Changes to a minibinder against the CRISPR-associated endoribonuclease Cas2

The target was the bacterial CRISPR-associated endoribonuclease Cas2.

Target sequence: MYYLVVYDVHKKRVAKVHKTLIGYLHWIQNSVFEGELTPATMQELQKKLQKLIHKETDSVIIFDLGENSYRLKKIIGVEKSPIEHFL

Starting minibinder: SNPYGFSERGMELIREAARIFARRRGISEEDAVRALAELLSEAVEELRPYYGRRRKARFARMAYELLAVVLRDGSIEAGRRKLREMVEAARAQ

The predicted pose of the binder on its target:
Amino acid sequence: MYYLVVYDVHKKRVAKVHKTLIGYLHWIQNSVFEGELTPATMQELQKKLQKLIHKETDSVIIFDLGENSYRLKKIIGVEKSPIEHFL
Amino acid sequence: SNPYGFSERGMELIREAARIFARRRGISEEDAVRALAELLSEAVEELRPYYGRRRKARFARMAYELLAVVLRDGSIEAGRRKLREMVEAARAQ
């Protein structure tokens, strides 16, 4: 699965979040990482991030761009279940 | 409430993305919601002629992709560029 991770976390926590993500994904720019992980490895990463962030002040969005990400790297997966329809 | 005709889950997705976008741009969440919803409404209008019988699933995929690009680049204009690419690709089919 190809994932895109975008986050906005308090500066007290940003270095540790960045360092955690480097072990899993490629840093693109700013607070943006992307790359291919198995769903199990992404779940492991999510658990680590959950322990690092404060939900009341921090935001993390994970997009699942699909297994065939090379053709359509812009397909999005959200941490919750994918929506069935937008309209 | 929902003048754009998006599903309830679609609006929820927009609001989640808007929280990040608003903080990065230094604007209110309400203004971020409006900007993202307007981009996606524009996209629905432009792509509807091309999406055929399975358009609900294709619009869901479009929404995810545009929001990802906007959040990745911090820019509505990046989303519009991606939309133009989607339209050109749809025309070529």

All structures and binding effects described here were predicted by computation, and none was measured.

Step 1. R61I and Y64M altered the binder's third helix, where R61 grazed target L72 and Y64 packed against target I83 and hydrogen-bonded to its backbone. The pair was predicted to diminish binding and was dropped. No reliable pose emerged. Methionine could not have reproduced the tyrosine's hydrogen bond, but either change may have been responsible.

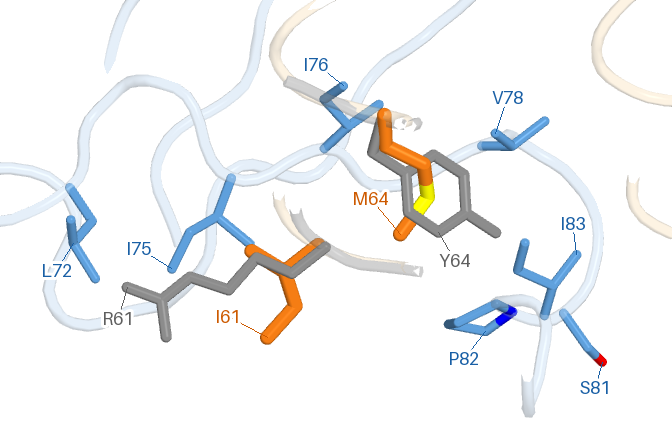
Y64M and R61I near target L72, P82 and I83, with old side chains in gray, new ones in orange and target residues in blue. These views use one predicted model apiece and draw its polar contacts as dashes; a bond that most other predictions lack is treated as absent in the text.

Step 2. The starting design next received R24E in the first helix and E65N in the third. R24 had brushed target V6, N30 and V32, while E65 had no stable contact. Predicted binding was essentially unchanged, and neither change was kept. E24 packed on target N30 and hydrogen-bonded to the backbone of S31, N65 met target Y70, and binder R72 gained a salt bridge to target E34, yet these contacts brought no net benefit.

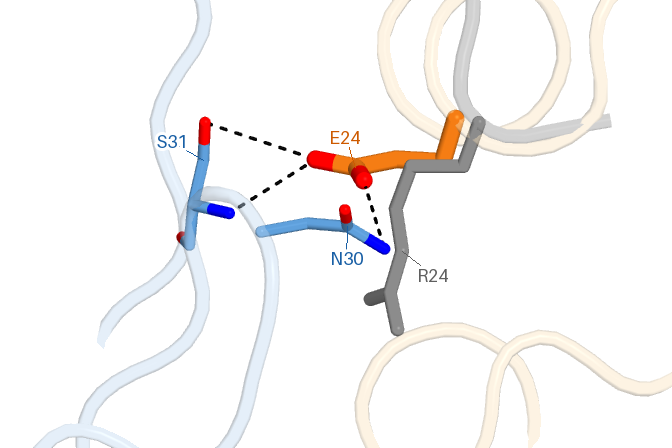
R24E beside target N30 and S31.

Step 3. E16N changed a first-helix residue that formed a salt bridge with target K80, while F59Y and A63W changed third-helix residues resting on target L87 and F86, respectively. The variant was predicted to bind more weakly and was set aside. Its placement was uncertain, so a lost charge pair and crowding by tryptophan remained only possible explanations.

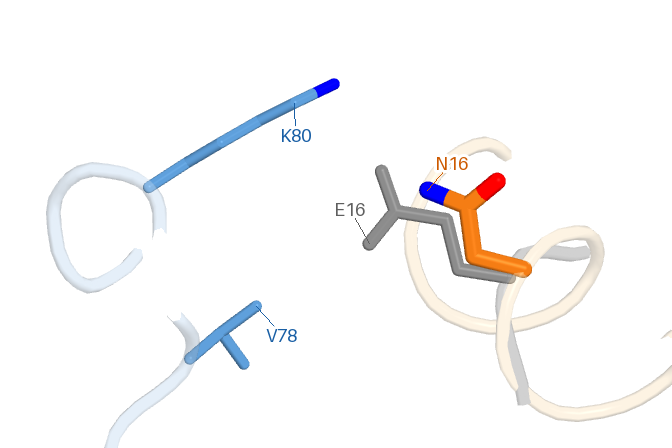
E16N with target V78 and K80.

Step 4. R9E and E12Y, in the first helix, were combined with E65N. R9 had packed on target I83 and hydrogen-bonded to the backbone of S81, E12 had paired with target K80, and E65 had no lasting partner. The result was a predicted gain, and this became the best design so far. E9 still touched I83, while Y12 and N65 made no consistent contact. Further along the first helix, E16 gained a hydrogen bond to target S59 and I20 reached target Y7. The benefit may have come indirectly from how that helix sat, though no single change could be credited.

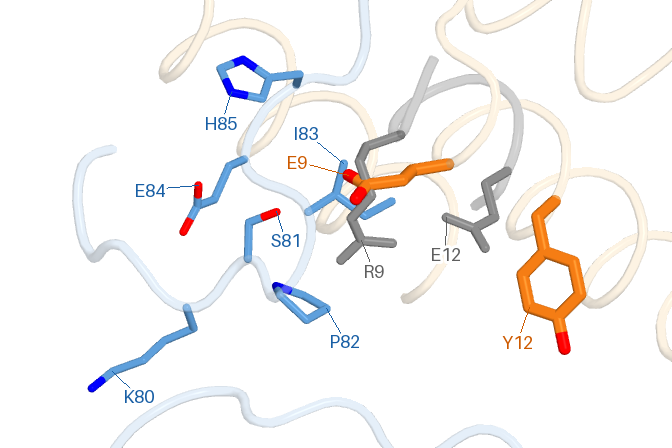
R9E and E12Y near target K80, S81 and I83.

Step 5. A63V, L67F and R72E all lay in the third helix. A63 had packed on target F86, and L67 had skimmed target F63. R72 had lain against target L4, formed a salt bridge with E34 and hydrogen-bonded through its backbone to Q29. A large predicted loss followed, and the changes were discarded. No dependable pose was found. Placing glutamate opposite the acidic E34 plausibly caused repulsion, although the two bulkier residues may also have interfered.

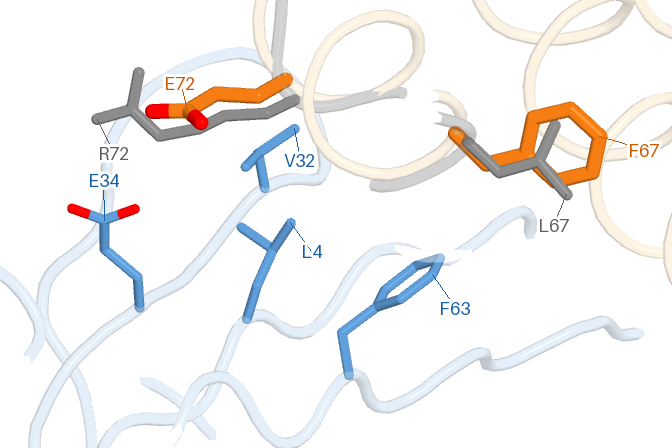
R72E and L67F with target L4, V32, E34 and F63.

Step 6. E16Q removed the charge from a residue hydrogen-bonded to target S59, and Y64A shortened one that now only grazed target F63 and P82. Together they were predicted to boost binding, and both were carried forward. Q16 kept the S59 bond and also packed on target I75, while A64 settled against target R71 and L72. Removing the ring may have let the third helix approach more closely, and a neutral amide may have suited the neighbourhood of I75. The new arrangement also left binder R61 near the like-charged target R71.

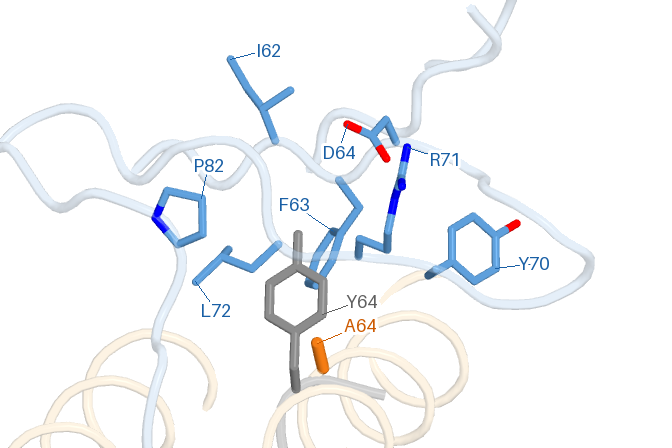
Y64A among target F63, Y70, R71, L72 and P82.

Step 7. A60V enlarged a third-helix residue that lightly touched target I83 through F86. It was predicted to diminish binding and was not retained. V60 packed on target I61, L72, I75 and F86, but with the binder in a different pose. The branched hydrophobic side chain may have favored a less suitable arrangement, despite its added contacts.

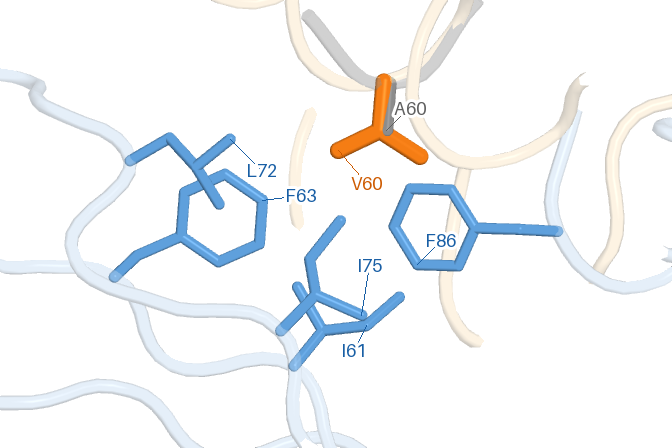
A60V with target I61, L72, I75 and F86.

Step 8. A60I was paired with G10E in the first helix. Both original residues had only glancing contacts, A60 with target I83 through F86 and G10 with H85 and F86. The variant was predicted to bind much more weakly and was abandoned. It had no trustworthy pose. Isoleucine branches near the backbone as valine does and may have shared its drawback, but giving position 10 a charged side chain could have mattered as much.

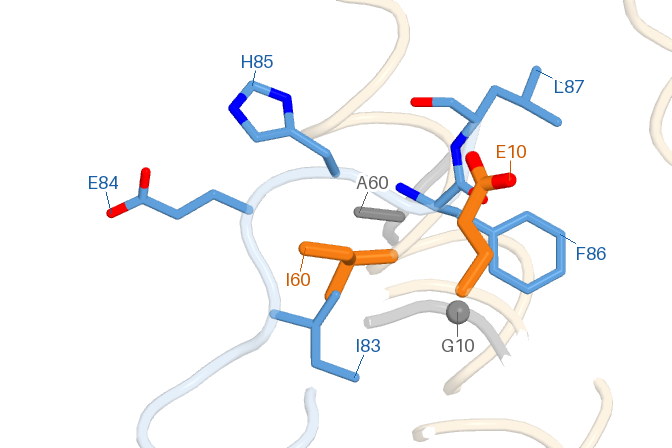
A60I and G10E beside target I83 through L87.

Step 9. F6V, I14L and K82Y were made together. F6, in the opening loop, had packed on target F86 and L87; I14, in the first helix, on F86; and K82, in the fourth, had barely reached target N68. The predicted loss was large, and the best design so far stood. V6 retained only F86, and neither L14 nor Y82 held a contact. Binder S7 also lost target L87, and binder M62 lost F86. Thinner packing around the target's hydrophobic tail was the likely cost, which this pose apparently could not absorb.

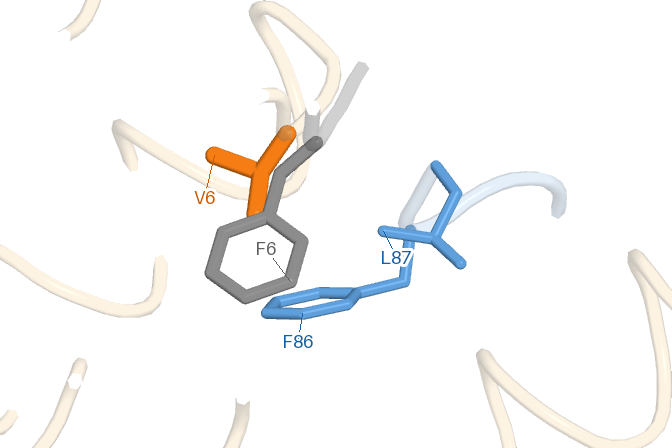
F6V against target F86 and L87.

Step 10. R24E returned, this time with A60E. R24 had packed on target N30, and A60 still skirted target I83 through F86. The pair brought a predicted gain and was adopted. E24 stayed on N30, and E60 made only light contacts, including one with target L72. Binder R61 no longer lay against target R71, so relief of repulsion between the arginines may have helped. The share of each change was unknown, but size alone seemed unlikely to explain the earlier results at position 60.

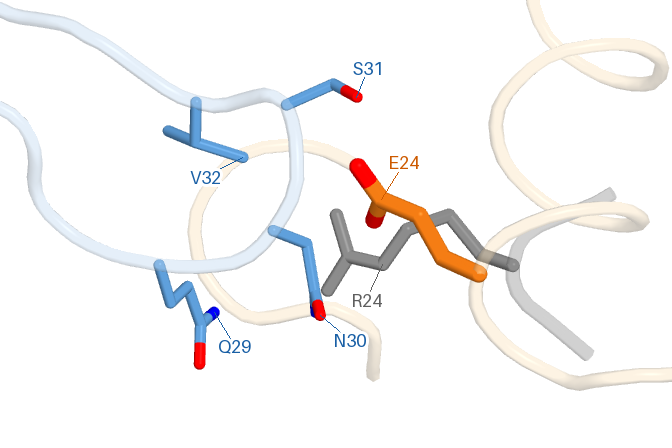
R24E near target Q29, N30, S31 and V32.

Step 11. Q16V replaced the first-helix glutamine that hydrogen-bonded to target S59. This design was predicted to bind more weakly, so glutamine stayed. V16 packed on target I61 but had no polar group to offer the serine. Hydrophobic contact apparently did not compensate for the missing bond.

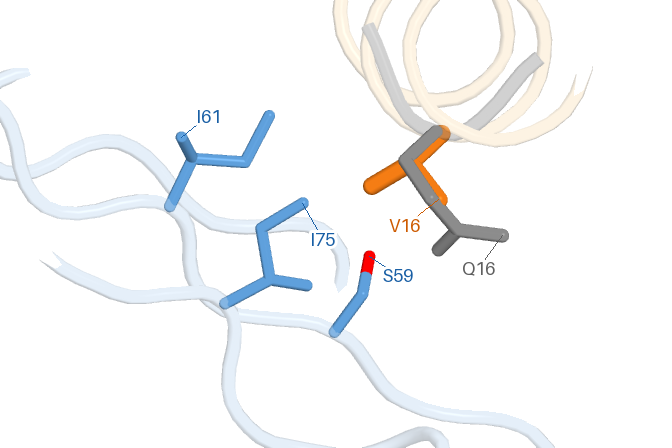
Q16V with target S59, I61 and I75.

Step 12. G5N altered a loop residue that brushed target L87, and L71F a third-helix residue packed on target V6 and F63. They were predicted to diminish binding sharply and were rejected. N5 had no stable partner. F71 kept V6 and made a backbone hydrogen bond to target Q29, but both it and binder A68 lost target F63. The rigid ring may have fitted this patch of strands less well than leucine, though G5N could have contributed.

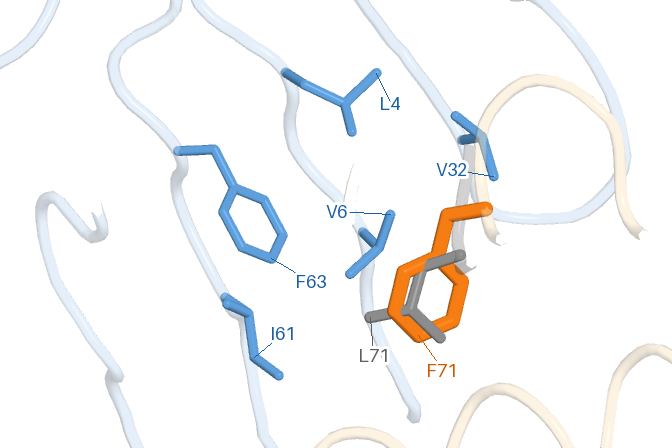
L71F among target L4, V6, V32 and F63.

Step 13. A57E added a charge to the third helix, at a position with no steady target contact. This single change was predicted to boost binding and was kept. E57 had no steady contact either, but the pose shifted. Binder L13 gained packing on target I61 and I75, and binder Q16 on I61, while binder F6 left target F86 and L87 and binder S7 lost its bond to the H85 backbone. The first helix seemed to have gained more on the strands than the loop lost on the tail. The contacts did not explain how E57 prompted this.

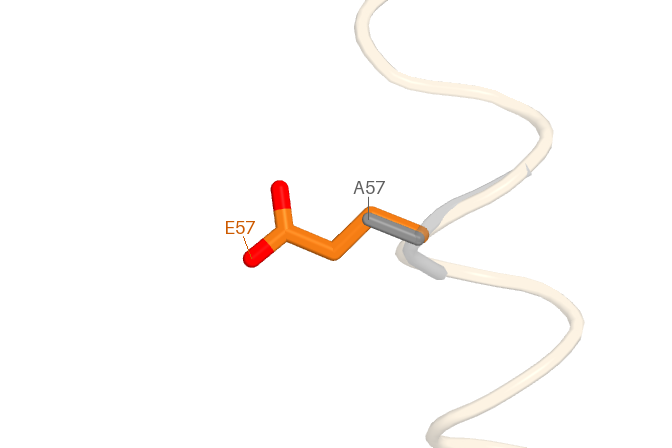
A57E, with no target residue near enough to be drawn.

Step 14. E9A and L13Q changed the first helix, where E9 packed on target L72 and L13 on I61, F63, L72 and I75. A large predicted loss ruled the pair out. A9 touched target E84, and Q13 kept only L72. Binder F6 and S7 regained the tail, but Y12 lost target V78 and Q16 lost target S59 and I61. A polar amide was probably ill suited to the hydrophobic cluster that leucine had occupied, although its effect was not isolated.

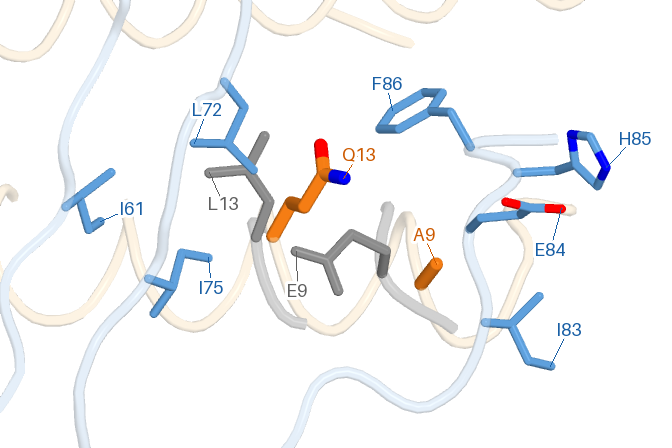
L13Q and E9A with target I61, L72, I75 and E84.

Step 15. E9R and Q16R in the first helix accompanied N65L in the third. E9 had rested on target L72, Q16 had bonded to S59 and packed on I61, and N65 had touched S69 and bonded to the Y70 backbone. The variant was predicted to bind far more weakly and was not pursued. In a shifted pose, R9 only grazed target S81 and E84, R16 kept S59 but lost I61, and L65 had no lasting contact. Leucine could not supply asparagine's hydrogen bond, and the long arginines may have unseated the first helix.

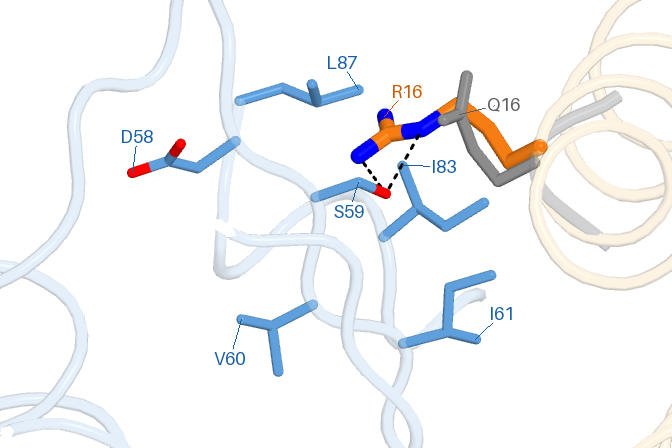
Q16R near target D58, S59 and I61.

Step 16. E24L replaced a first-helix glutamate that now hydrogen-bonded to target N30 and S31 and packed on N30. The change gave a predicted loss, and glutamate was retained. L24 preserved the packing but neither bond. The pose also shifted, drawing binder L13 off target I61 and I75 and binder Q16 off I61. Polar contacts with this target loop therefore seemed to help hold the helix in place.

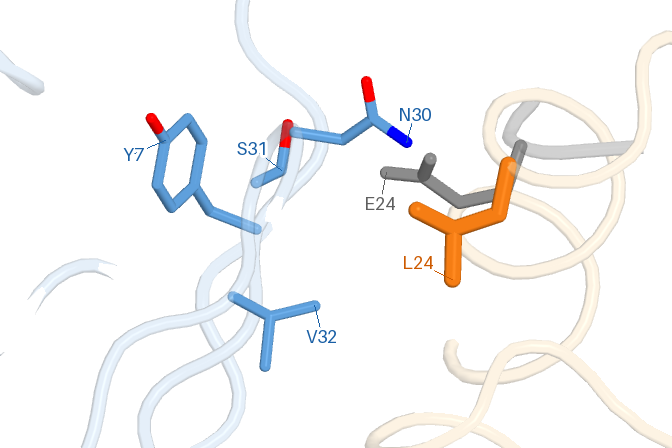
E24L beside target Y7, N30 and S31.

Step 17. Y12E and I20E put two acidic residues into the first helix. Y12 had packed on target I75, V78 and K80 and bonded to the V78 backbone, while I20 had lain on target V6, Y7, D8 and I61. The pair was predicted to diminish binding greatly and was discarded. No credible pose remained. Both changes would have removed hydrophobic surface, and E20 would have faced the acidic D8, but their effects could not be separated.

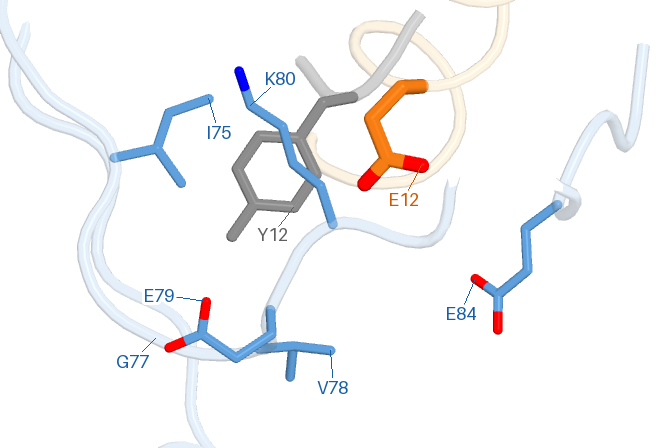
Y12E with target I75, V78, E79 and K80.

The best design overall came from step 13 and carried R9E, E12Y, E16Q, R24E, A57E, A60E, Y64A and E65N. It was predicted to bind far more tightly than the starting design, with a confidently modelled interface.

Final minibinder: SNPYGFSEEGMYLIRQAARIFARERGISEEDAVRALAELLSEAVEELRPYYGRRRKERFERMAANLLAVVLRDGSIEAGRRKLREMVEAARAQ

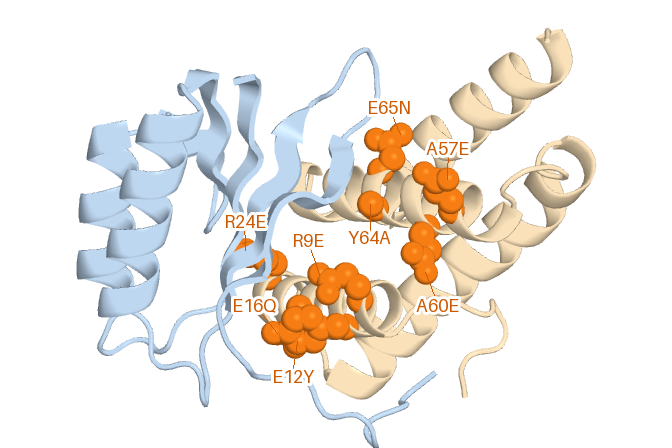
The final complex, with the target in pale blue, the binder in pale orange and side chains that differ from the start as orange spheres.

The predictions favored a binder whose first and third helices covered the target's hydrophobic strands. Aliphatic L13, I20 and L71, with the small A68, occupied the surface formed by target V6, I61, F63 and L72. Aromatic Y12 covered target I75 and V78, and binder V69 and R72 lay on target Y70. Polar side chains bordered this core: glutamine at 16 for target S59, arginines at 19 and 23 for target D8, glutamate at 24 for target N30 and S31, and asparagine at 65 for the Y70 backbone. Glutamate at 57 helped indirectly, while glutamates at 9 and 60 and alanine at 64 were supported only in combination.

The clearest changes to avoid, each predicted to weaken binding alone, were valine at 16 or 60 and leucine at 24. Combined changes also argued against polar residues at 13 and 20, phenylalanine at 71, and glutamate at 12 or 72. Contact with the target's tail appeared dispensable once the first helix was well seated on the strands.